The starting design is a 72-residue minibinder whose two helices lie along a largely helical face of GrpE, a co-chaperone from a Deltaproteobacteria bacterium.

Target: MLITKRIFSPNRGIRAVDENILKGKDELQEEGREQDASGSPSASKDGRRKHEKLKQEMETLRKDLQEAKQEAEQLKDRWMRAAAELDNYKKRSLRDREDLLRQAQERVIREFLPVLDNLQRALAHANNRESTEGLLEGIQMIERQFLSALEKLGVTPMEVLHQTFDPGKHEAMMQVESEEHEPNTVVQELEKGYLWQDRLLRPAKVAVSKRKQA

Starting design: SRQARRQRMVAVLQKIQELWEQFFELLESGDEIDPEEQLEMYAELAEELREYAEEFQRLLEEEEEEERRRRR

Here is the predicted structure of the unmutated complex.
Amino acid sequence: MLITKRIFSPNRGIRAVDENILKGKDELQEEGREQDASGSPSASKDGRRKHEKLKQEMETLRKDLQEAKQEAEQLKDRWMRAAAELDNYKKRSLRDREDLLRQAQERVIREFLPVLDNLQRALAHANNRESTEGLLEGIQMIERQFLSALEKLGVTPMEVLHQTFDPGKHEAMMQVESEEHEPNTVVQELEKGYLWQDRLLRPAKVAVSKRKQA
Amino acid sequence: SRQARRQRMVAVLQKIQELWEQFFELLESGDEIDPEEQLEMYAELAEELREYAEEFQRLLEEEEEEERRRRR
Repeated sequence: MLITKRIFSPNRGIRAVDENILKGKDELQEEGREQDASGSPSASKDGRRKHEKLKQEMETLRKDLQEAKQEAEQLKDRWMRAAAELDNYKKRSLRDREDLLRQAQERVIREFLPVLDNLQRALAHANNRESTEGLLEGIQMIERQFLSALEKLGVTPMEVLHQTFDPGKHEAMMQVESEEHEPNTVVQELEKGYLWQDRLLRPAKVAVSKRKQA
Repeated sequence: SRQARRQRMVAVLQKIQELWEQFFELLESGDEIDPEEQLEMYAELAEELREYAEEFQRLLEEEEEEERRRRR
């Protein structure tokens, strides 16, 4: 049983392998006598032709091997670059997913802040009245629970009064003439701003000073 | 009635507390939930919080307006 292994490739390898069986069918065995007086292993005319064919076949095989090695190296480089690109994509995809979850969580916290603002407003007004004690006590307990939860999340209020206006953190709602403060200074806090883990969650809404005109 | 409005204000705050607790539960246990489902759950919490926050604000404004009328 003869098992011939044929490497199918659209490029090269088959040419180098297919010749093995046919070496005995070389039809150049005609009689050609030429004697070499040097006694060297110099062959007859027919032997020189076979030697030259073998040299050419060896040169072709070396060329094909070199080309196959270069192609394999190129494919290895392409594979390594593709693997690196895939790894970078996976890392970025994971990071993007984490960012989306963070943004969704941020939205929940942001929708909660108006509730806290209104609780603080209700408490400020109710402290001037004696007849609202039952509602006041309930609201105060809830406010404390909300503030404690915000603190655990790392949500922190901004301190903005008397600071220079910063458009990255503040939203100017109005300008107020002032002789007391330098221009562009926060003179009133209209809505408290918040940071979440050092990132802007909600800007502070403020009134800023301007130069007195007359 | 004034007492009915105040009772509704407390009920609204209690709903907001429930939503807030659900938010913390999701933060603590969310890793066991499919990420796409987590995003939907956060979006639903945010929407419900907005609705109840707006209701609380409306009730507070009505309370403040009635207080101004009674002082006259």

Binder helix 1 rests against target residues including F112, I142 and F146, while helix 2 runs from R97 to R129. Residues numbered up to 72 here are the binder's, and higher numbers are the target's. Every structure, gain, loss and tie is a computational estimate, not a measurement. Each step mutates the baseline, the best design so far.

## Step 1

What does R2F/L13I/L39F do, given that R2 has no steady contact, L13 touches L119 and I142, and L39 touches L100 and L101?

It underperforms in silico. F2 stays free, F39 trades L101 for A104, and I13 loses L119, perhaps because its branching fits less well.

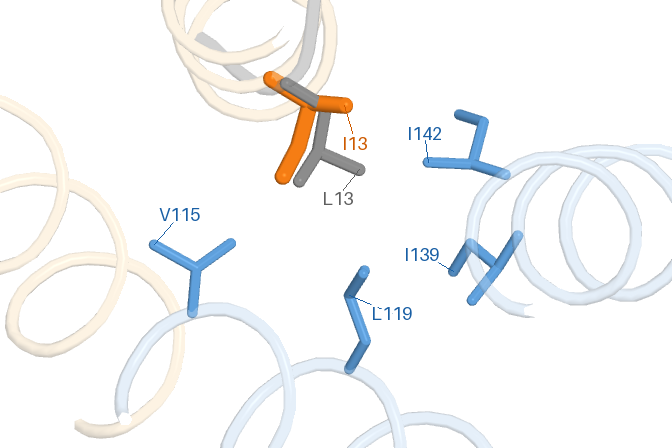
L13I near target L119 and I142, with the old side chain gray, the new one orange and target residues blue. Only one of the repeated predictions is pictured each time, with dashes for its possible hydrogen bonds; the text counts only contacts that most of the models share.

## Step 2

Q17 hydrogen-bonds to Q145 and touches F146, A43 grazes R107, and A46 meets R107 and V108. How does Q17I/A43E/A46Q fare?

It is predicted to destabilize the complex. I17 swaps Q145 for I142, E43 still grazes R107, and Q46 hydrogen-bonds to R107 and trades V108 for E111. The new polar contact may not repay the losses.

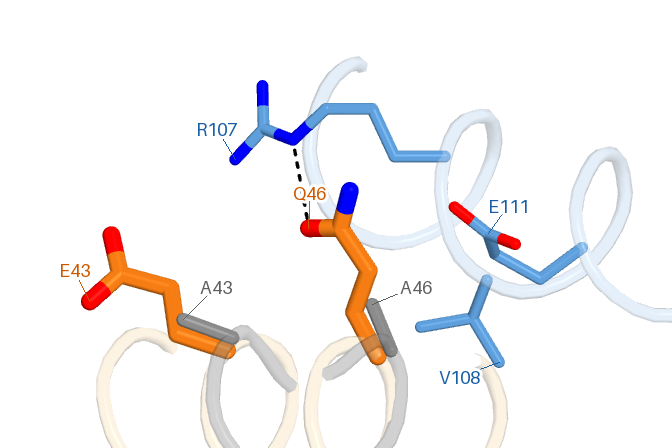
A46Q and A43E beside target R107, V108 and E111.

## Step 3

L49 only brushes V108, E111 and F112, while E67 forms a salt bridge with R129. What follows from L49V/E67D?

The pair outperforms in silico and becomes the baseline. V49 nestles against E111 and F112, D67 hydrogen-bonds to H125 instead, and L45 reaches V108. The smaller valine may seat helix 2 better, though either mutation could be responsible.

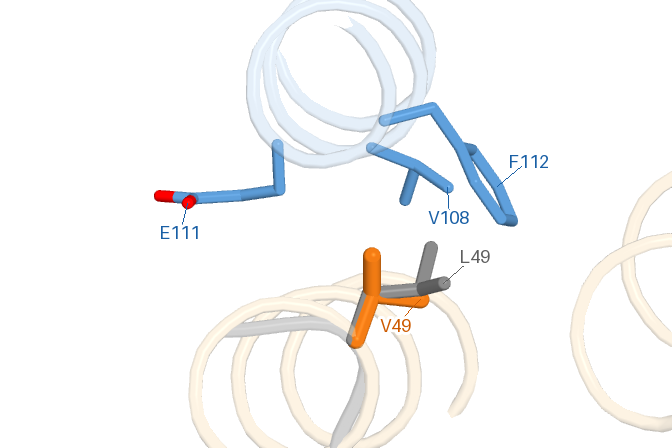
L49V with target V108, E111 and F112.

## Step 4

What happens with F23H/D67W, where F23 lies against Q105, V108, I109 and F112, and D67 bonds to H125?

Predicted stability drops sharply. H23 loses Q105, and W67 touches H125 without the hydrogen bond. Polar histidine probably suits this greasy patch poorly.

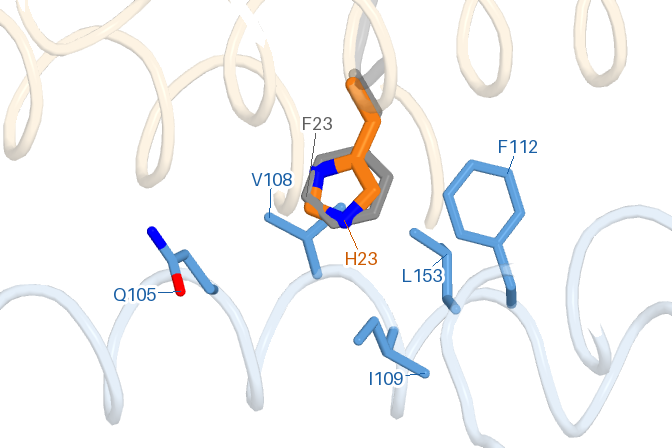
F23H among target Q105, V108, I109 and F112.

## Step 5

R6 pairs with E133 and touches L135, and L13 meets L119 and I142. How does R6L/L13M compare?

It underperforms in silico. L6 keeps only L135, while M13 adds V115 and F146. The lost salt bridge or methionine's flexibility may outweigh the wider contact.

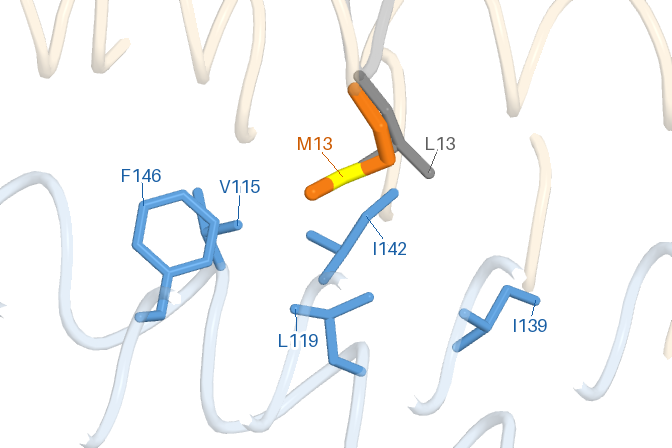
L13M amid target V115, L119, I142 and F146.

## Step 6

With L13 on L119 and I142, and E61 barely reaching R121, what does L13K/E61K bring?

It is predicted to destabilize the complex greatly. K13 retains only I142, and K61 remains peripheral. Placing a charge among hydrophobic side chains is the likely cost.

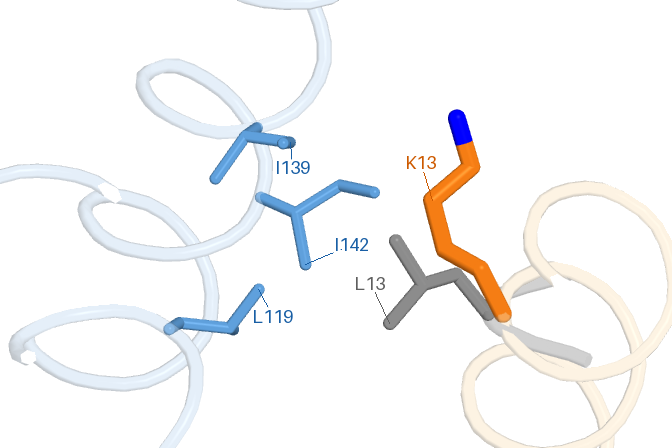
L13K near target L119, I139 and I142.

## Step 7

L27 rests on Q105, and E64 pairs with R121 and touches H125. What is the effect of L27I/E64G?

The variant underperforms in silico. I27 shifts to L153, G64 makes no steady contact, and neighboring L60 and D67 lose contacts too. Glycine may loosen the helix.

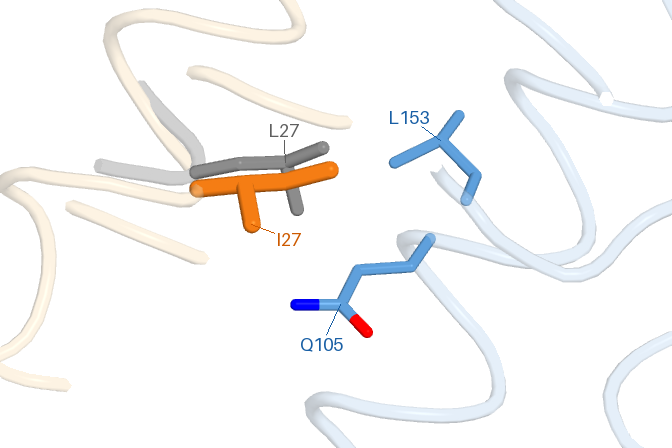
L27I with target Q105 and L153.

## Step 8

F24 touches A149 and L153, Q38 touches L101, and Y42 spans L101, A104 and V108 while hydrogen-bonding to Q105. Where does F24W/Q38L/Y42W lead?

It underperforms severely in silico. No reliable binding arrangement emerges, so new contacts are unknown. The bulky tryptophans may crowd the interface.

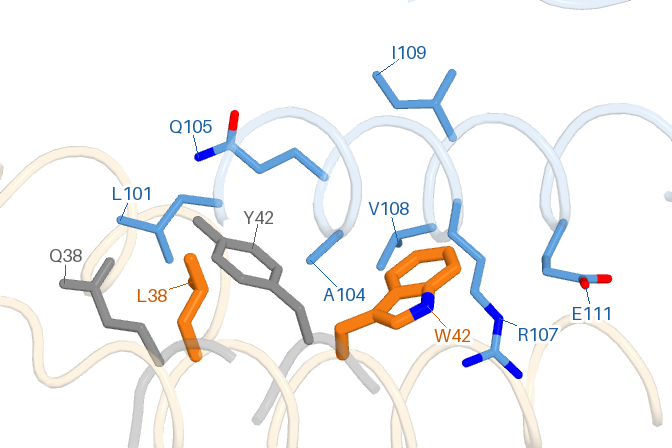
Y42W and Q38L, overlaid on the earlier design's pose, near target L101, Q105 and V108.

## Step 9

How about Y42N/D67E, which replaces that same tyrosine and the aspartate bonded to H125?

Destabilization of the complex is predicted. E67 regains R129, but N42 loses L101 and Q105. Asparagine is probably too short to replace the ring and its hydroxyl.

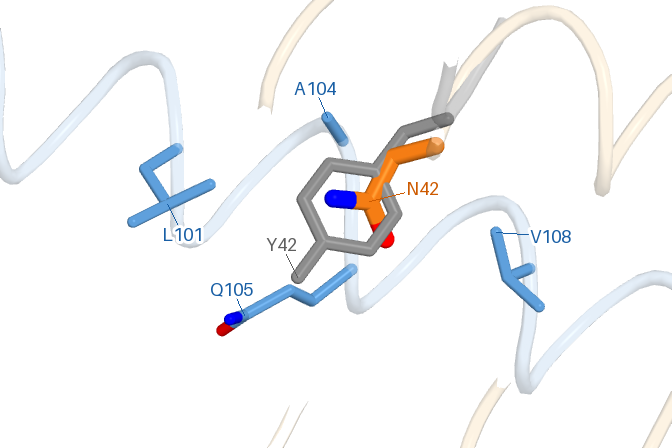
Y42N facing target L101, A104, Q105 and V108.

## Step 10

R6 contacts E133 and L135, whereas L19 just skims F112. What comes of R6T/L19V?

The computed outcome is about unchanged, so the baseline stays. T6 keeps L135, and V19 still skims F112. The E133 salt bridge seems dispensable, which casts suspicion on M13 in step 5.

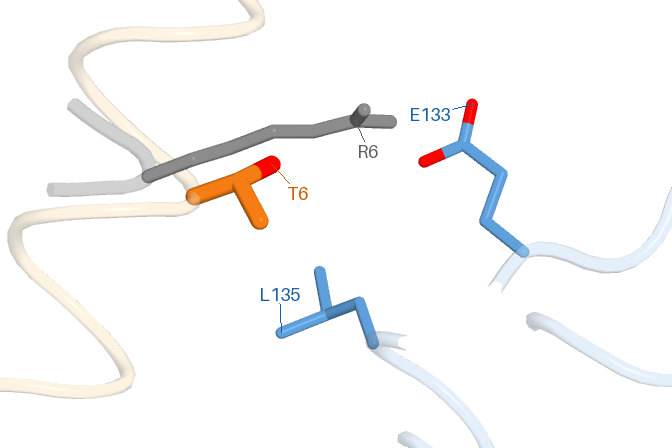
R6T beside target E133 and L135.

## Step 11

L27 touches Q105, and P35 touches R97. What does L27R/P35F do?

It is predicted to stabilize the complex and is carried forward. R27 spans Q105 and L153, F35 adds L100, and F23 reaches L153. Arginine's long stem and the new ring may both extend the packing.

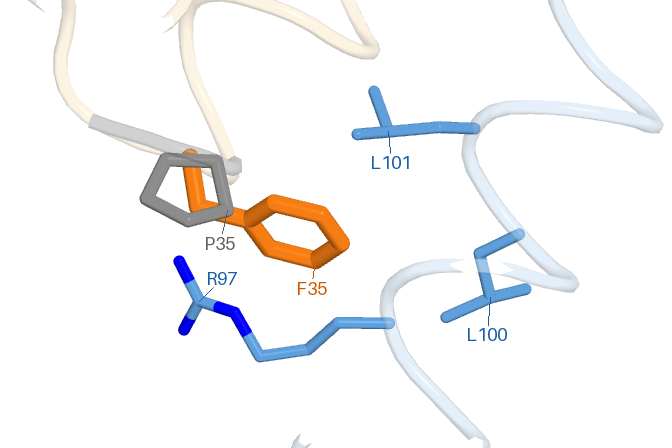
P35F near target R97, L100 and L101.

## Step 12

V10 hardly reaches L135, Q17 touches I142 and hydrogen-bonds to Q145, and Q57 meets N118. How does V10F/Q17L/Q57A fare?

It outperforms in silico, becoming the baseline. F10 covers L135, G138, I139 and I142, L17 lies on I142, Q145 and F146, and A57 barely meets N118. Greater hydrophobic burial probably helps, with G138's lack of a side chain leaving room for the ring.

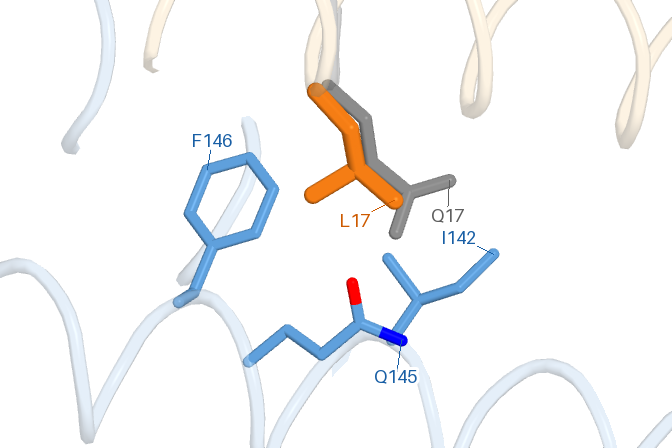
Q17L against target I142, Q145 and F146.

## Step 13

F10 covers the patch around G138, and L60 touches N118 and A122. What follows from F10I/L60I?

The pair is predicted to destabilize the complex. I10 loses I139 and I142, and I60 touches only R121. Isoleucine seems to fill both sites less well.

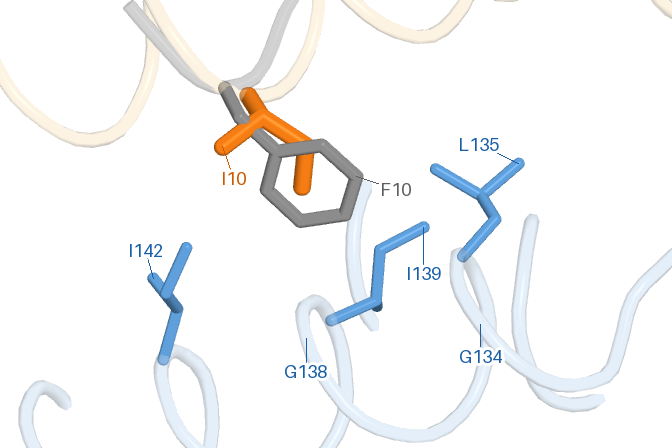
F10I with target L135, G138, I139 and I142.

## Step 14

What about F10Y/F35H/L45N, with F10 on that patch, F35 on R97 and L100, and L45 on V108?

This set underperforms in silico. Y10 hydrogen-bonds to the backbone of G134 and L135 but loses I139, H35 loses L100, and N45 keeps V108. Added polarity may be costly on these nonpolar surfaces.

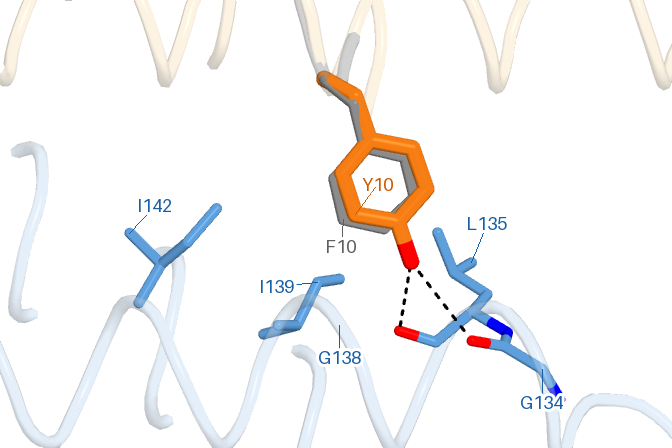
F10Y near target G134, L135, G138 and I139.

## Step 15

R2 lacks a steady partner, L19 now touches F112, and F35 meets R97 and L100. How does R2V/L19Y/F35R compare?

It roughly ties in silico and is not kept. V2 stays free, Y19 keeps F112, and R35 loses L100 and sits by the like-charged R97. The contacts do not explain this tolerance, but F35 appears inessential.

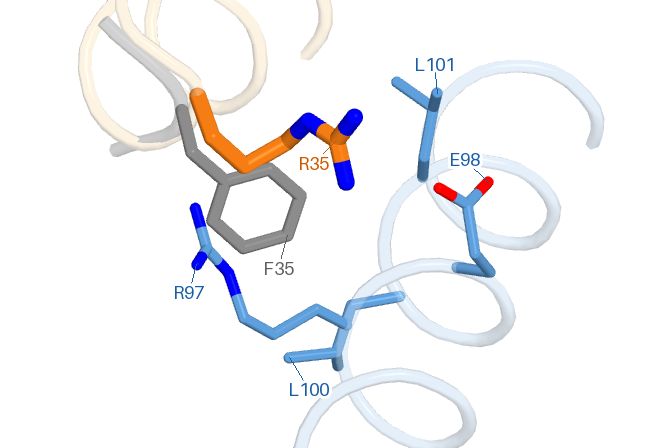
F35R beside target R97 and L100.

## Step 16

F23 contacts Q105, V108, I109 and L153, while A43 grazes R107. What does F23V/A43E bring?

It is predicted to destabilize the complex. V23 touches only V108 and F112, and E43 finds no steady partner. Valine likely underfills the ring's space.

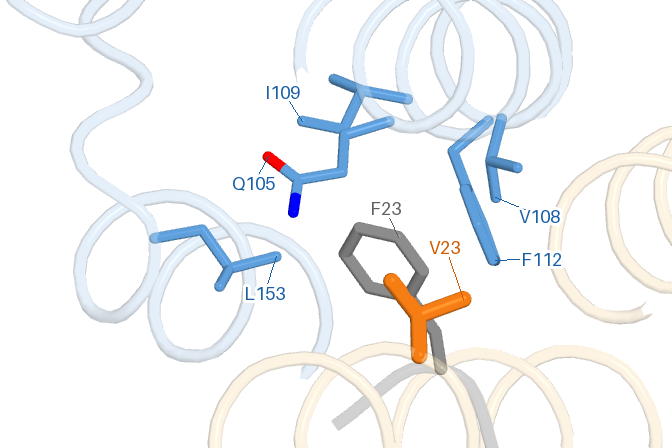
F23V among target V108, I109, F112 and L153.

## Step 17

L19 lies on F112, and E64 pairs with R121. What is the effect of L19F/E64S?

Predicted stability barely moves, and the baseline stands. F19 keeps F112, while S64 loses the salt bridge. That bridge seems optional, so step 7 more likely suffered from glycine itself or from I27.

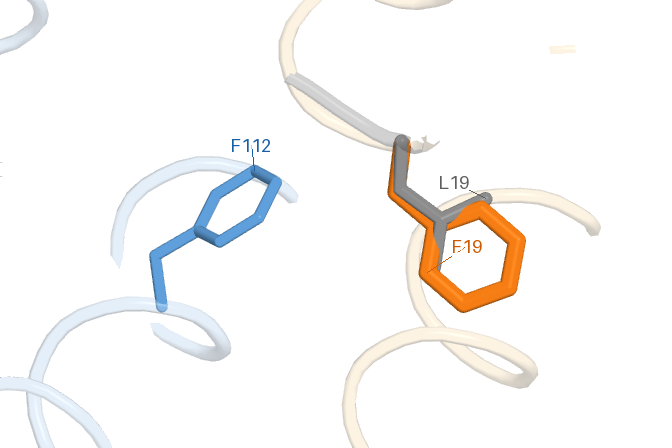
L19F next to target F112.

## What the target favors

The best design comes from step 12. It carries V10F/Q17L/L27R/P35F/L49V/Q57A/E67D and far outperforms the start in silico.

Final design: SRQARRQRMFAVLQKILELWEQFFELRESGDEIDFEEQLEMYAELAEEVREYAEEFARLLEEEEEEDRRRRR

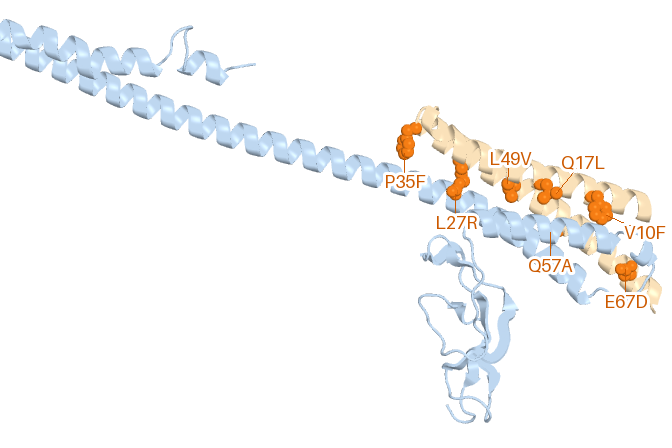
The final complex, with the target pale blue, the binder pale orange and side chains that differ from the start as orange spheres.

The predictions favor a continuous hydrophobic face on binder helix 1: phenylalanine at 10 over target G138, leucine at 13 and 17 around I142, and phenylalanine at 23 against V108 and I109. I16 and W20 also cover F112 and F146, but were never varied. On helix 2, they favor tyrosine at 42, which combines packing with a hydrogen bond to Q105, compact residues at 46 and 49, and leucine at 60. Since mutations came in groups, each preference is an inference.

Positions 2, 6, 19 and 35 appear tolerant, and the salt bridges to E133 and R121 seem expendable. The predictions argue against charge at 13, smaller or more polar residues at 10 and 23, shortening Y42, placing tryptophans at both 24 and 42, and probably glycine at 64.